# Nanobody changes at the surface of UPF0235 protein ENO80_14580

The surface covered by this nanobody (VHH) comprised the N-terminal residues, neighbouring β-strands and adjoining loops of the bacterial UPF0235 protein ENO80_14580. All structures and binding outcomes here were computed rather than measured.

Target sequence: MSQWYLKVRLTPRAGRNEVESWDGETLRVRVTAPPAEGQANKACRELLSKALDIPKSAIVLVQGAHSRDKVFRIEQGEPDIVGRFRRQ

Starting nanobody: QVQLQESGGGLVQAGDSLRLSCAASGRTDSIFYMGWFRQAPGKEREFVAGIVLIDGRTHYADFVKGRFTISRDNVKNTVYLQMNSLKPEDTAVYYCAAGRFVPGTRPYDNPDYWGQGTQVTVSS

Numbering runs sequentially along each chain, without an antibody numbering scheme. Each variant was made from, and compared with, the best design so far.

## 1. H59Y

It would seem that H59Y left predicted affinity where it was. In CDR2, His59 had packed against the target's Met1 and Gln3 and hydrogen-bonded to Gln3. Tyrosine kept these contacts and added a hydrogen bond to target Tyr5, without evident benefit. His59 was retained.

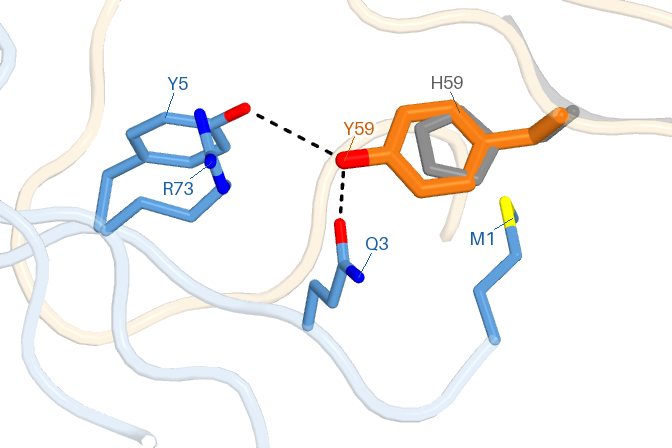
H59Y near Met1, Gln3, Tyr5 and Arg73, with the old side chain gray, the new one orange and target residues blue. Throughout, dashed lines are the polar contacts of just the one model drawn; the discussion ignores those that don't recur across predictions.

## 2. V52I + R106W

With V52I + R106W swapped in, the nanobody ended up a far weaker predicted binder, with no reliable placement on the target. Val52 in CDR2 had rested on target Tyr5. Arg106 in CDR3 had salt-bridged target Glu78, hydrogen-bonded to the Met1 and Gly77 backbones, and packed against Ser2 and Pro79. Tryptophan cannot reproduce that charged network, though the larger isoleucine may also have contributed.

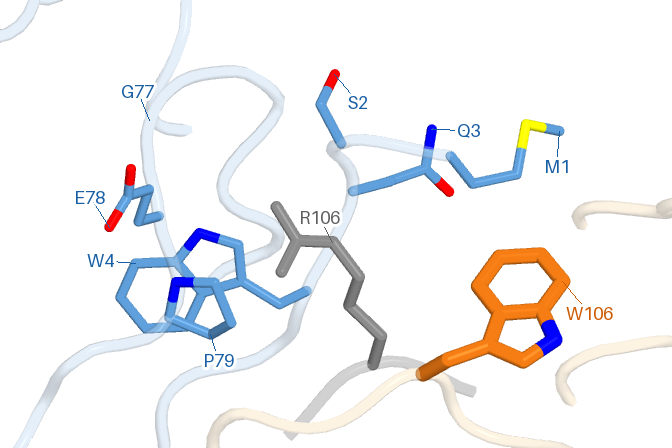
R106W near the target's Met1, Ser2, Gly77, Glu78 and Pro79.

## 3. D55A

For D55A, the predicted call was far worse. Asp55 in CDR2 had formed a salt bridge with target Arg73 and a hydrogen bond to Tyr5, while packing against Tyr5 and Val62. With alanine, no dependable complex emerged. This single change suggested that the carboxylate was an anchor.

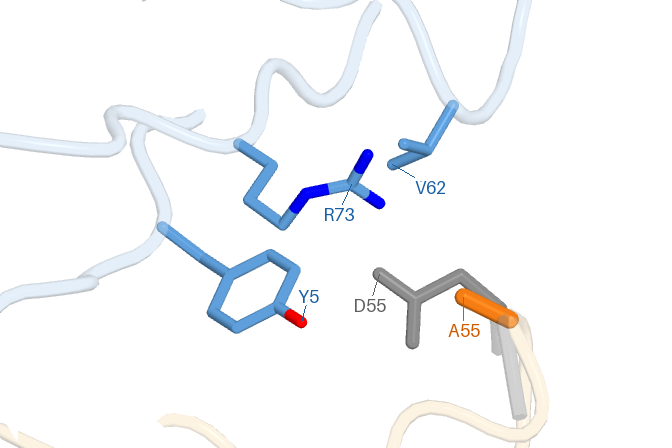
D55A laid onto the earlier pose, beside target Tyr5, Val62 and Arg73.

## 4. R106E

Introduced into the best design so far, R106E produced a large loss in predicted binding and left the binding mode uncertain. Glutamate cannot donate arginine's hydrogen bonds to backbone carbonyls, and in the earlier pose it would have faced the like charge of target Glu78. Both effects probably counted against it.

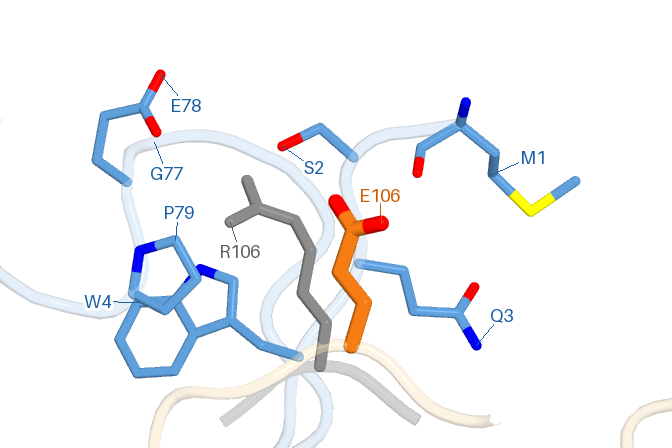
R106E near the target's Met1, Gly77, Glu78 and Pro79.

## 5. P107G

Engineered into CDR3, P107G loosened predicted binding. Pro107 had packed against target Tyr5, whereas glycine made no lasting contact. Binder Arg106 lost its contacts with Ser2 and Gly77, and framework Phe47 left Met1. New hydrogen bonds from binder Arg57 to Gln3 and from the Thr105 backbone to Tyr5 did not compensate. Proline's ring probably both supplied packing and stiffened the loop.

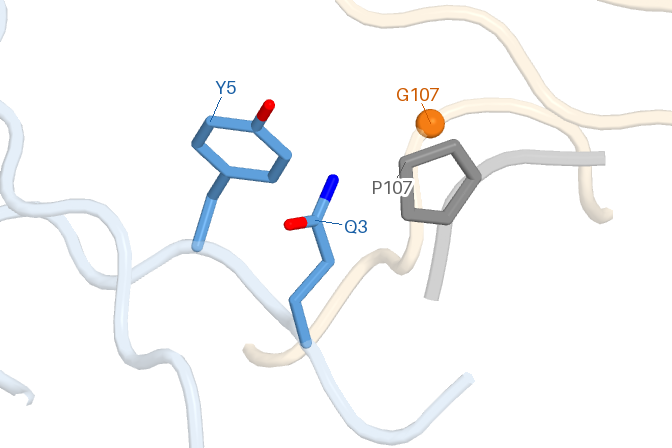
P107G beside the target's Gln3 and Tyr5.

## 6. V102K

Introducing V102K raised predicted affinity. Neither valine nor lysine at this CDR3 position touched the target consistently, so the contacts did not explain the gain. The variant became the best design so far, and Lys102 was carried forward.

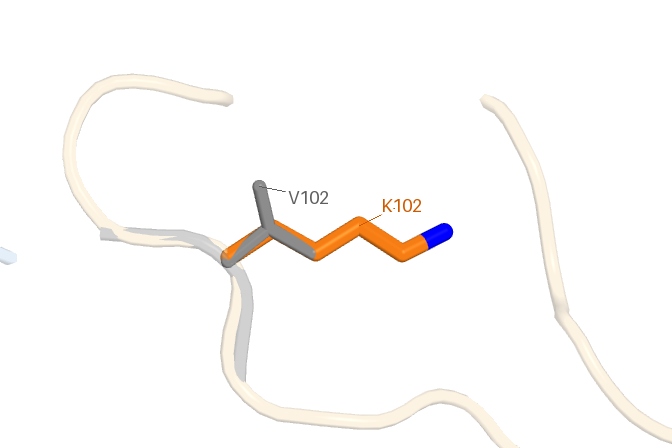
V102K, with no target residue close enough to be drawn.

## 7. D55S + R57M + R106L

It would seem that D55S + R57M + R106L left predicted affinity far lower, and no convincing pose was found. The changes removed the binder side of three salt bridges: Asp55 to target Arg73, Arg57 in CDR2 to Glu75, and Arg106 to Glu78. Leucine also could not replace Arg106's hydrogen bonds, now to the Ser2 and Gly77 backbones. The individual costs could not be separated.

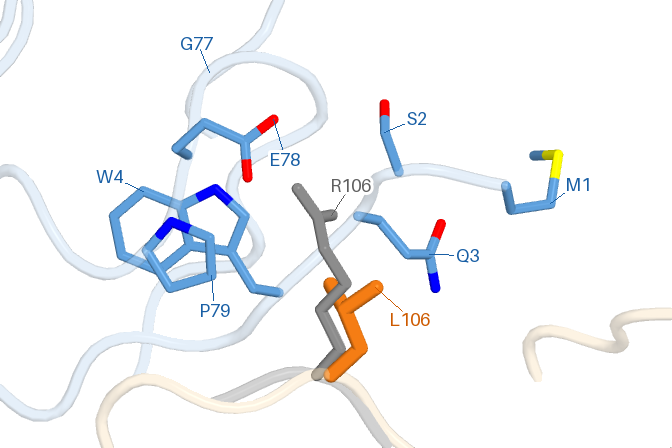
R106L laid onto the earlier pose, near target Ser2, Trp4, Gly77, Glu78 and Pro79.

## 8. F32Y + V52T

Swapping in F32Y + V52T gave a far weaker predicted binder. Position 32 in CDR1 and position 52 both still packed against target Tyr5, and Thr52 added a hydrogen bond to it. The contacts thus offered no clear explanation, although burying extra hydroxyl groups can cost more in lost hydration than a hydrogen bond repays.

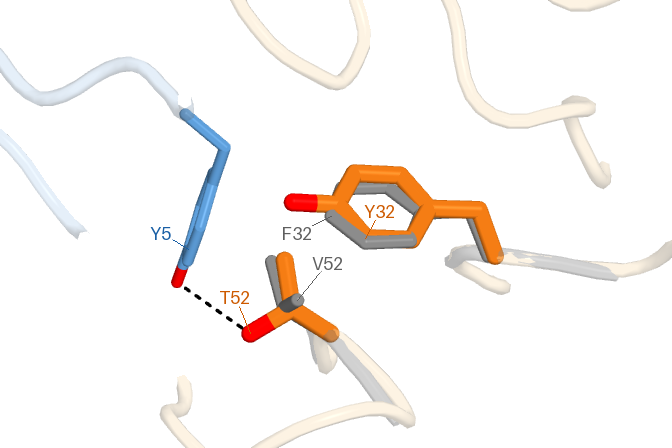
V52T and F32Y beside the target's Tyr5.

## 9. T105W

T105W drew a predicted call of far worse. Thr105 in CDR3 had only grazed target Trp4, Tyr5 and Pro79, and tryptophan merely brushed the first two. Binder Pro103 traded Lys7 for Gly24, while Arg57 stopped packing against Arg73. The bulky ring may have disturbed the loop's seating without gaining useful contact.

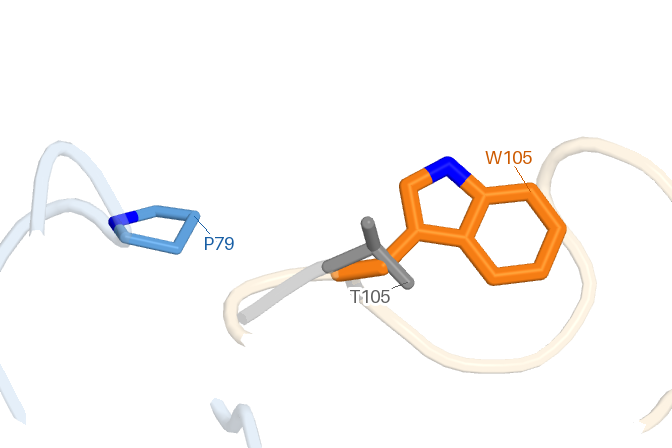
T105W near the target's Pro79.

## 10. R57D + P103E

Introduced together, R57D + P103E produced a loss in predicted binding. Arg57 had bridged to target Glu75 while lying close to the like-charged Arg73, but aspartate only hydrogen-bonded to Gln3. Pro103 had packed against target Lys7 and Glu25, whereas glutamate lay against Trp22 and Gly24. Binder Phe101 also left Val71, and Gly104 lost its backbone hydrogen bond with Tyr5, suggesting that CDR3 had shifted.

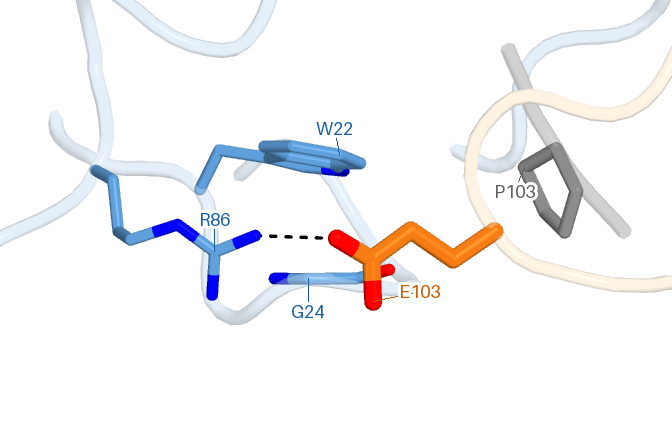
P103E near target Trp22, Gly24 and Arg86, with the old binder laid onto the new pose.

## 11. D55Q + R57E + F101H

Engineered into the best design so far, D55Q + R57E + F101H greatly loosened predicted binding, leaving no trustworthy pose. Glutamine lacked Asp55's charge for target Arg73, and glutamate could not pair with Glu75 as Arg57 had. In CDR3, polar histidine replaced the Phe101 ring that had covered target Tyr5, Lys7 and Val71. Any of these might have contributed.

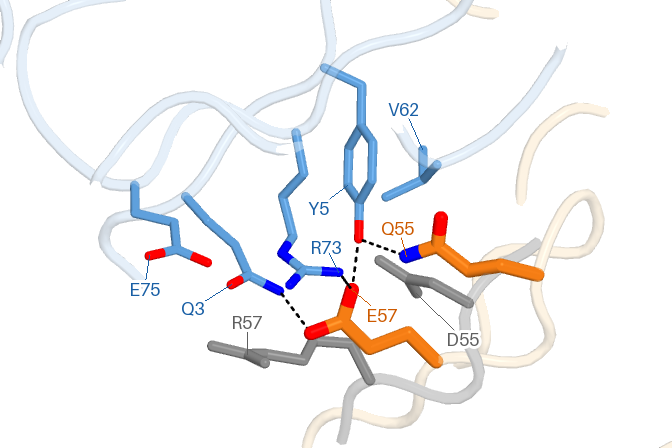
R57E and D55Q near the target's Tyr5, Val62, Arg73 and Glu75.

## 12. F101S + G104K + R106S

Introducing F101S + G104K + R106S sharply lowered predicted affinity, and the nanobody could not be placed with confidence. The serines removed Phe101's broad packing surface and Arg106's charged network. Lysine added bulk where Gly104 had hydrogen-bonded, backbone to backbone, with target Tyr5. CDR3 probably lost several supports at once.

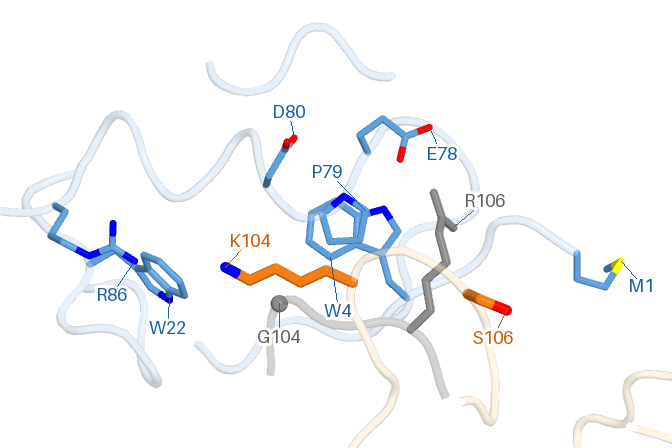
R106S and G104K laid onto the earlier pose, near target Trp4, Trp22, Glu78 and Pro79.

## 13. F32Y + R57K + F101L

It would seem that F32Y + R57K + F101L left predicted affinity lower. Tyr32 kept the contact with target Tyr5. Lys57 packed against Gln3 and lost the Glu75 bridge, yet remained near the like-charged Arg73. Leu101 touched only Lys7, perhaps being too small to span Tyr5 and Val71 as well. Binder Pro103 moved from Lys7 to Trp22, and Gly104 lost its backbone bond.

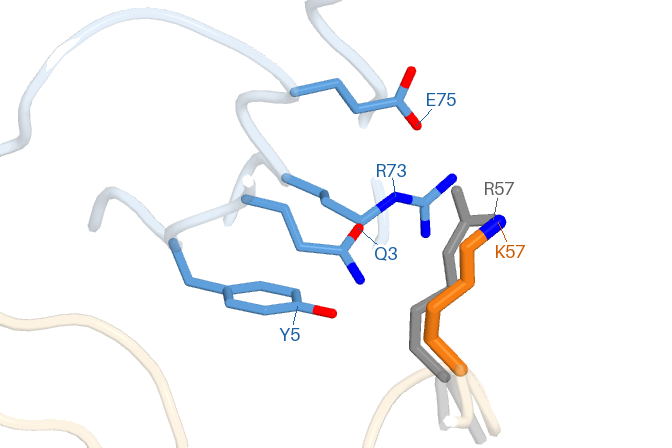
R57K near the target's Gln3, Tyr5, Arg73 and Glu75.

## 14. H59M + R106V

With H59M + R106V swapped in, the nanobody ended up a weaker predicted binder. Met59 kept neither histidine's packing against target Met1 nor its hydrogen bond to Gln3. Val106 still touched Pro79, but the Glu78 salt bridge, the backbone hydrogen bonds and the packing against Ser2 and Trp4 were gone. Nonpolar contact apparently could not substitute for these interactions.

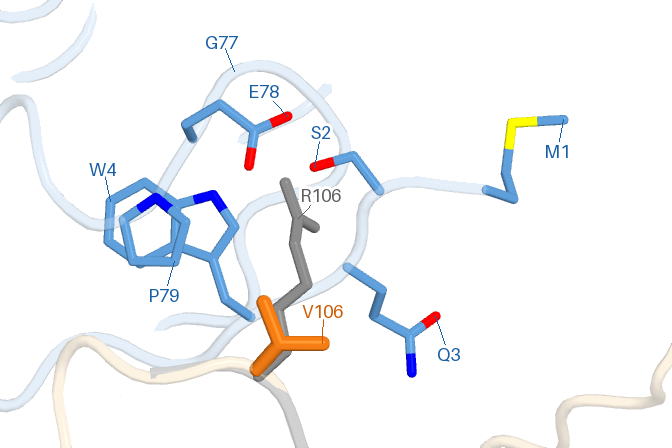
R106V near the target's Ser2, Trp4, Gly77, Glu78 and Pro79.

## 15. T105V

The predicted call on T105V was worse. Valine gave up threonine's faint target contacts. Binder Ile54 also left Val62, Phe101 left Val71, and Pro103 exchanged Lys7 for Trp22. Since valine is about threonine's size and tryptophan had also lost ground, the hydroxyl may have helped to shape the loop.

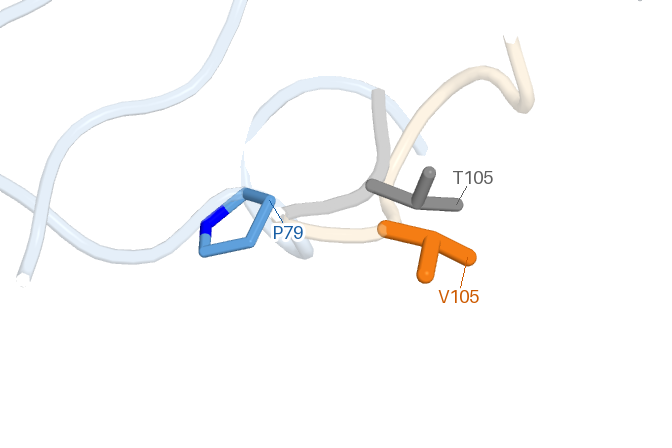
T105V near the target's Pro79.

## 16. D55N + F101I + P107N

Introduced into the best design so far, D55N + F101I + P107N produced a large loss in predicted binding, with no settled pose. Asn55 kept aspartate's shape but lacked the charge to pair with target Arg73. The other changes removed two rings that had packed against Tyr5. The result fitted the single changes at 55 and 107 without isolating a cause.

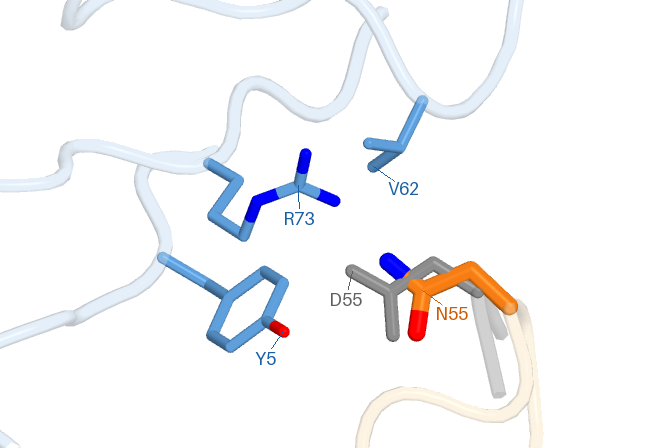
D55N laid onto the earlier pose, beside target Tyr5, Val62 and Arg73.

## 17. I54V + Y108F

Engineered in together, I54V + Y108F tightened predicted binding. In CDR2, Val54 kept isoleucine's contacts with target Val62, Gln63 and Val71 and added Tyr5. In CDR3, Phe108 packed against Met1, where Tyr108 had by then lacked a stable contact. Binder Phe101 traded Val71 for Leu6 and Glu25, Pro103 traded Lys7 for Trp22, and Gly104 lost its backbone bond. Similar shifts had accompanied losses, so improved nonpolar fit at 54 or 108 was the likelier explanation. Both changes were carried forward.

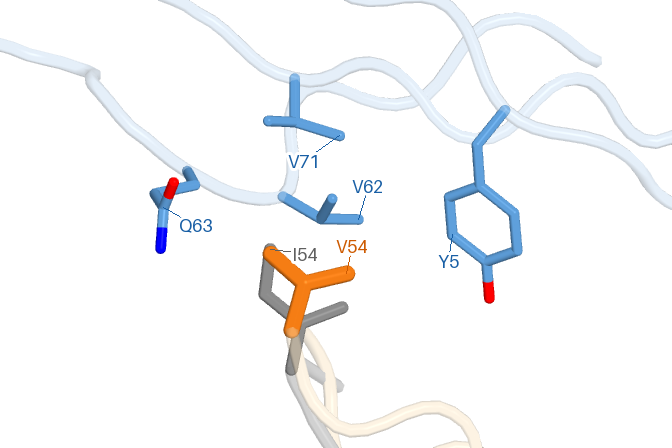
I54V beside the target's Tyr5, Val62, Gln63 and Val71.

## 18. F32E + R57V + P111F

Introducing F32E + R57V + P111F raised predicted affinity. Glu32 exchanged packing against target Tyr5 for packing and a salt bridge with Lys7. Val57 only skimmed the target, giving up the Glu75 bridge but removing a positive charge beside Arg73. Position 111 in CDR3 had no persistent contact before or after.

Binder Arg100 gained a salt bridge with Glu25, Phe101 regained Val71, and Pro107 reached Met1. Meanwhile, Phe47 left Met1, and Val54 left Tyr5 and Val71. Better charge matching plausibly helped, though no single change could be credited. All three were carried forward.

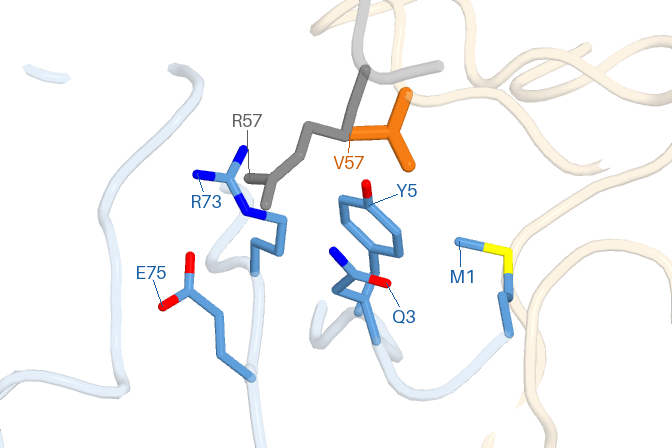
R57V near the target's Gln3, Tyr5, Arg73 and Glu75.

## 19. E32F + V54I + K102V

It would seem that E32F + V54I + K102V, which restored three starting residues, left predicted affinity lower. Phe32 returned to target Tyr5 at the expense of the Lys7 salt bridge. Ile54 gained Tyr5 and Val71 but lost Gln63, and Val102 lacked lysine's slight contact with Glu25. Binder Val57 now packed against Arg73, while Arg100 lost its Glu25 bridge and Phe101 left Val71. The missing charge pairs may have outweighed the added packing.

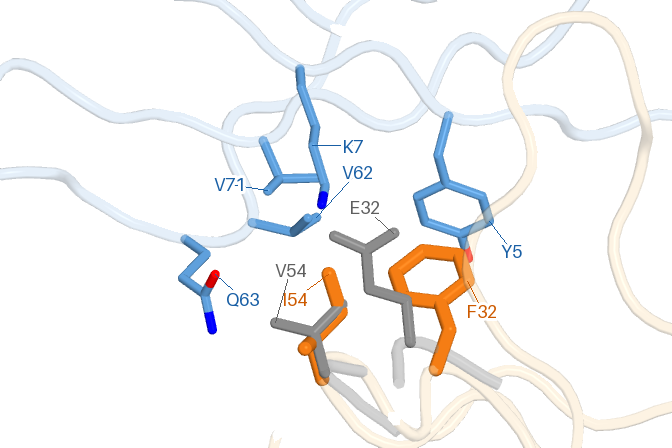
V54I and E32F near the target's Tyr5, Lys7, Val62, Gln63 and Val71.

## What the predictions favored

The best design overall was variant 18, carrying F32E + I54V + R57V + V102K + Y108F + P111F. It had a confidently modelled interface and was predicted to bind far better than the starting nanobody.

Final nanobody: QVQLQESGGGLVQAGDSLRLSCAASGRTDSIEYMGWFRQAPGKEREFVAGIVLVDGVTHYADFVKGRFTISRDNVKNTVYLQMNSLKPEDTAVYYCAAGRFKPGTRPFDNFDYWGQGTQVTVSS

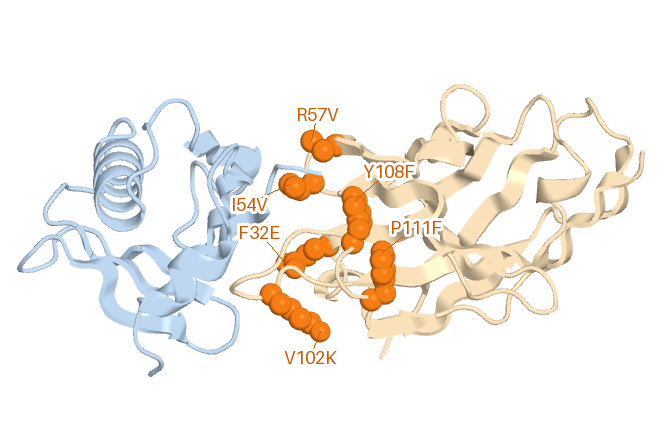
The final complex, with the target pale blue, the binder pale orange and side chains that differ from the start as orange spheres.

The predictions favored nonpolar packing around target Tyr5, supplied by binder Val52, the aromatic Phe101 and the rigid Pro107. Around this centre, Val54 covered target Val62 and Gln63, Pro103 lay against Trp22 and Glu25, and His59 and Phe108 met Met1.

They also favored complementary charges. The clearest were an aspartate at binder position 55 for target Arg73 and an arginine at 106 for Glu78 and nearby backbone carbonyls. Glu32 opposite Lys7 and Arg100 opposite Glu25 had less direct support, as did a small neutral residue at 57. Lysine at 102 helped for reasons the contacts left unclear.

The changes to avoid, by these predictions, were replacing Asp55 or Arg106, putting glycine at 107, and exchanging Thr105 for a hydrophobic residue. Replacing Phe101 also accompanied losses, though it was never tested alone, and extra hydroxyls aimed at target Tyr5 brought no predicted gain.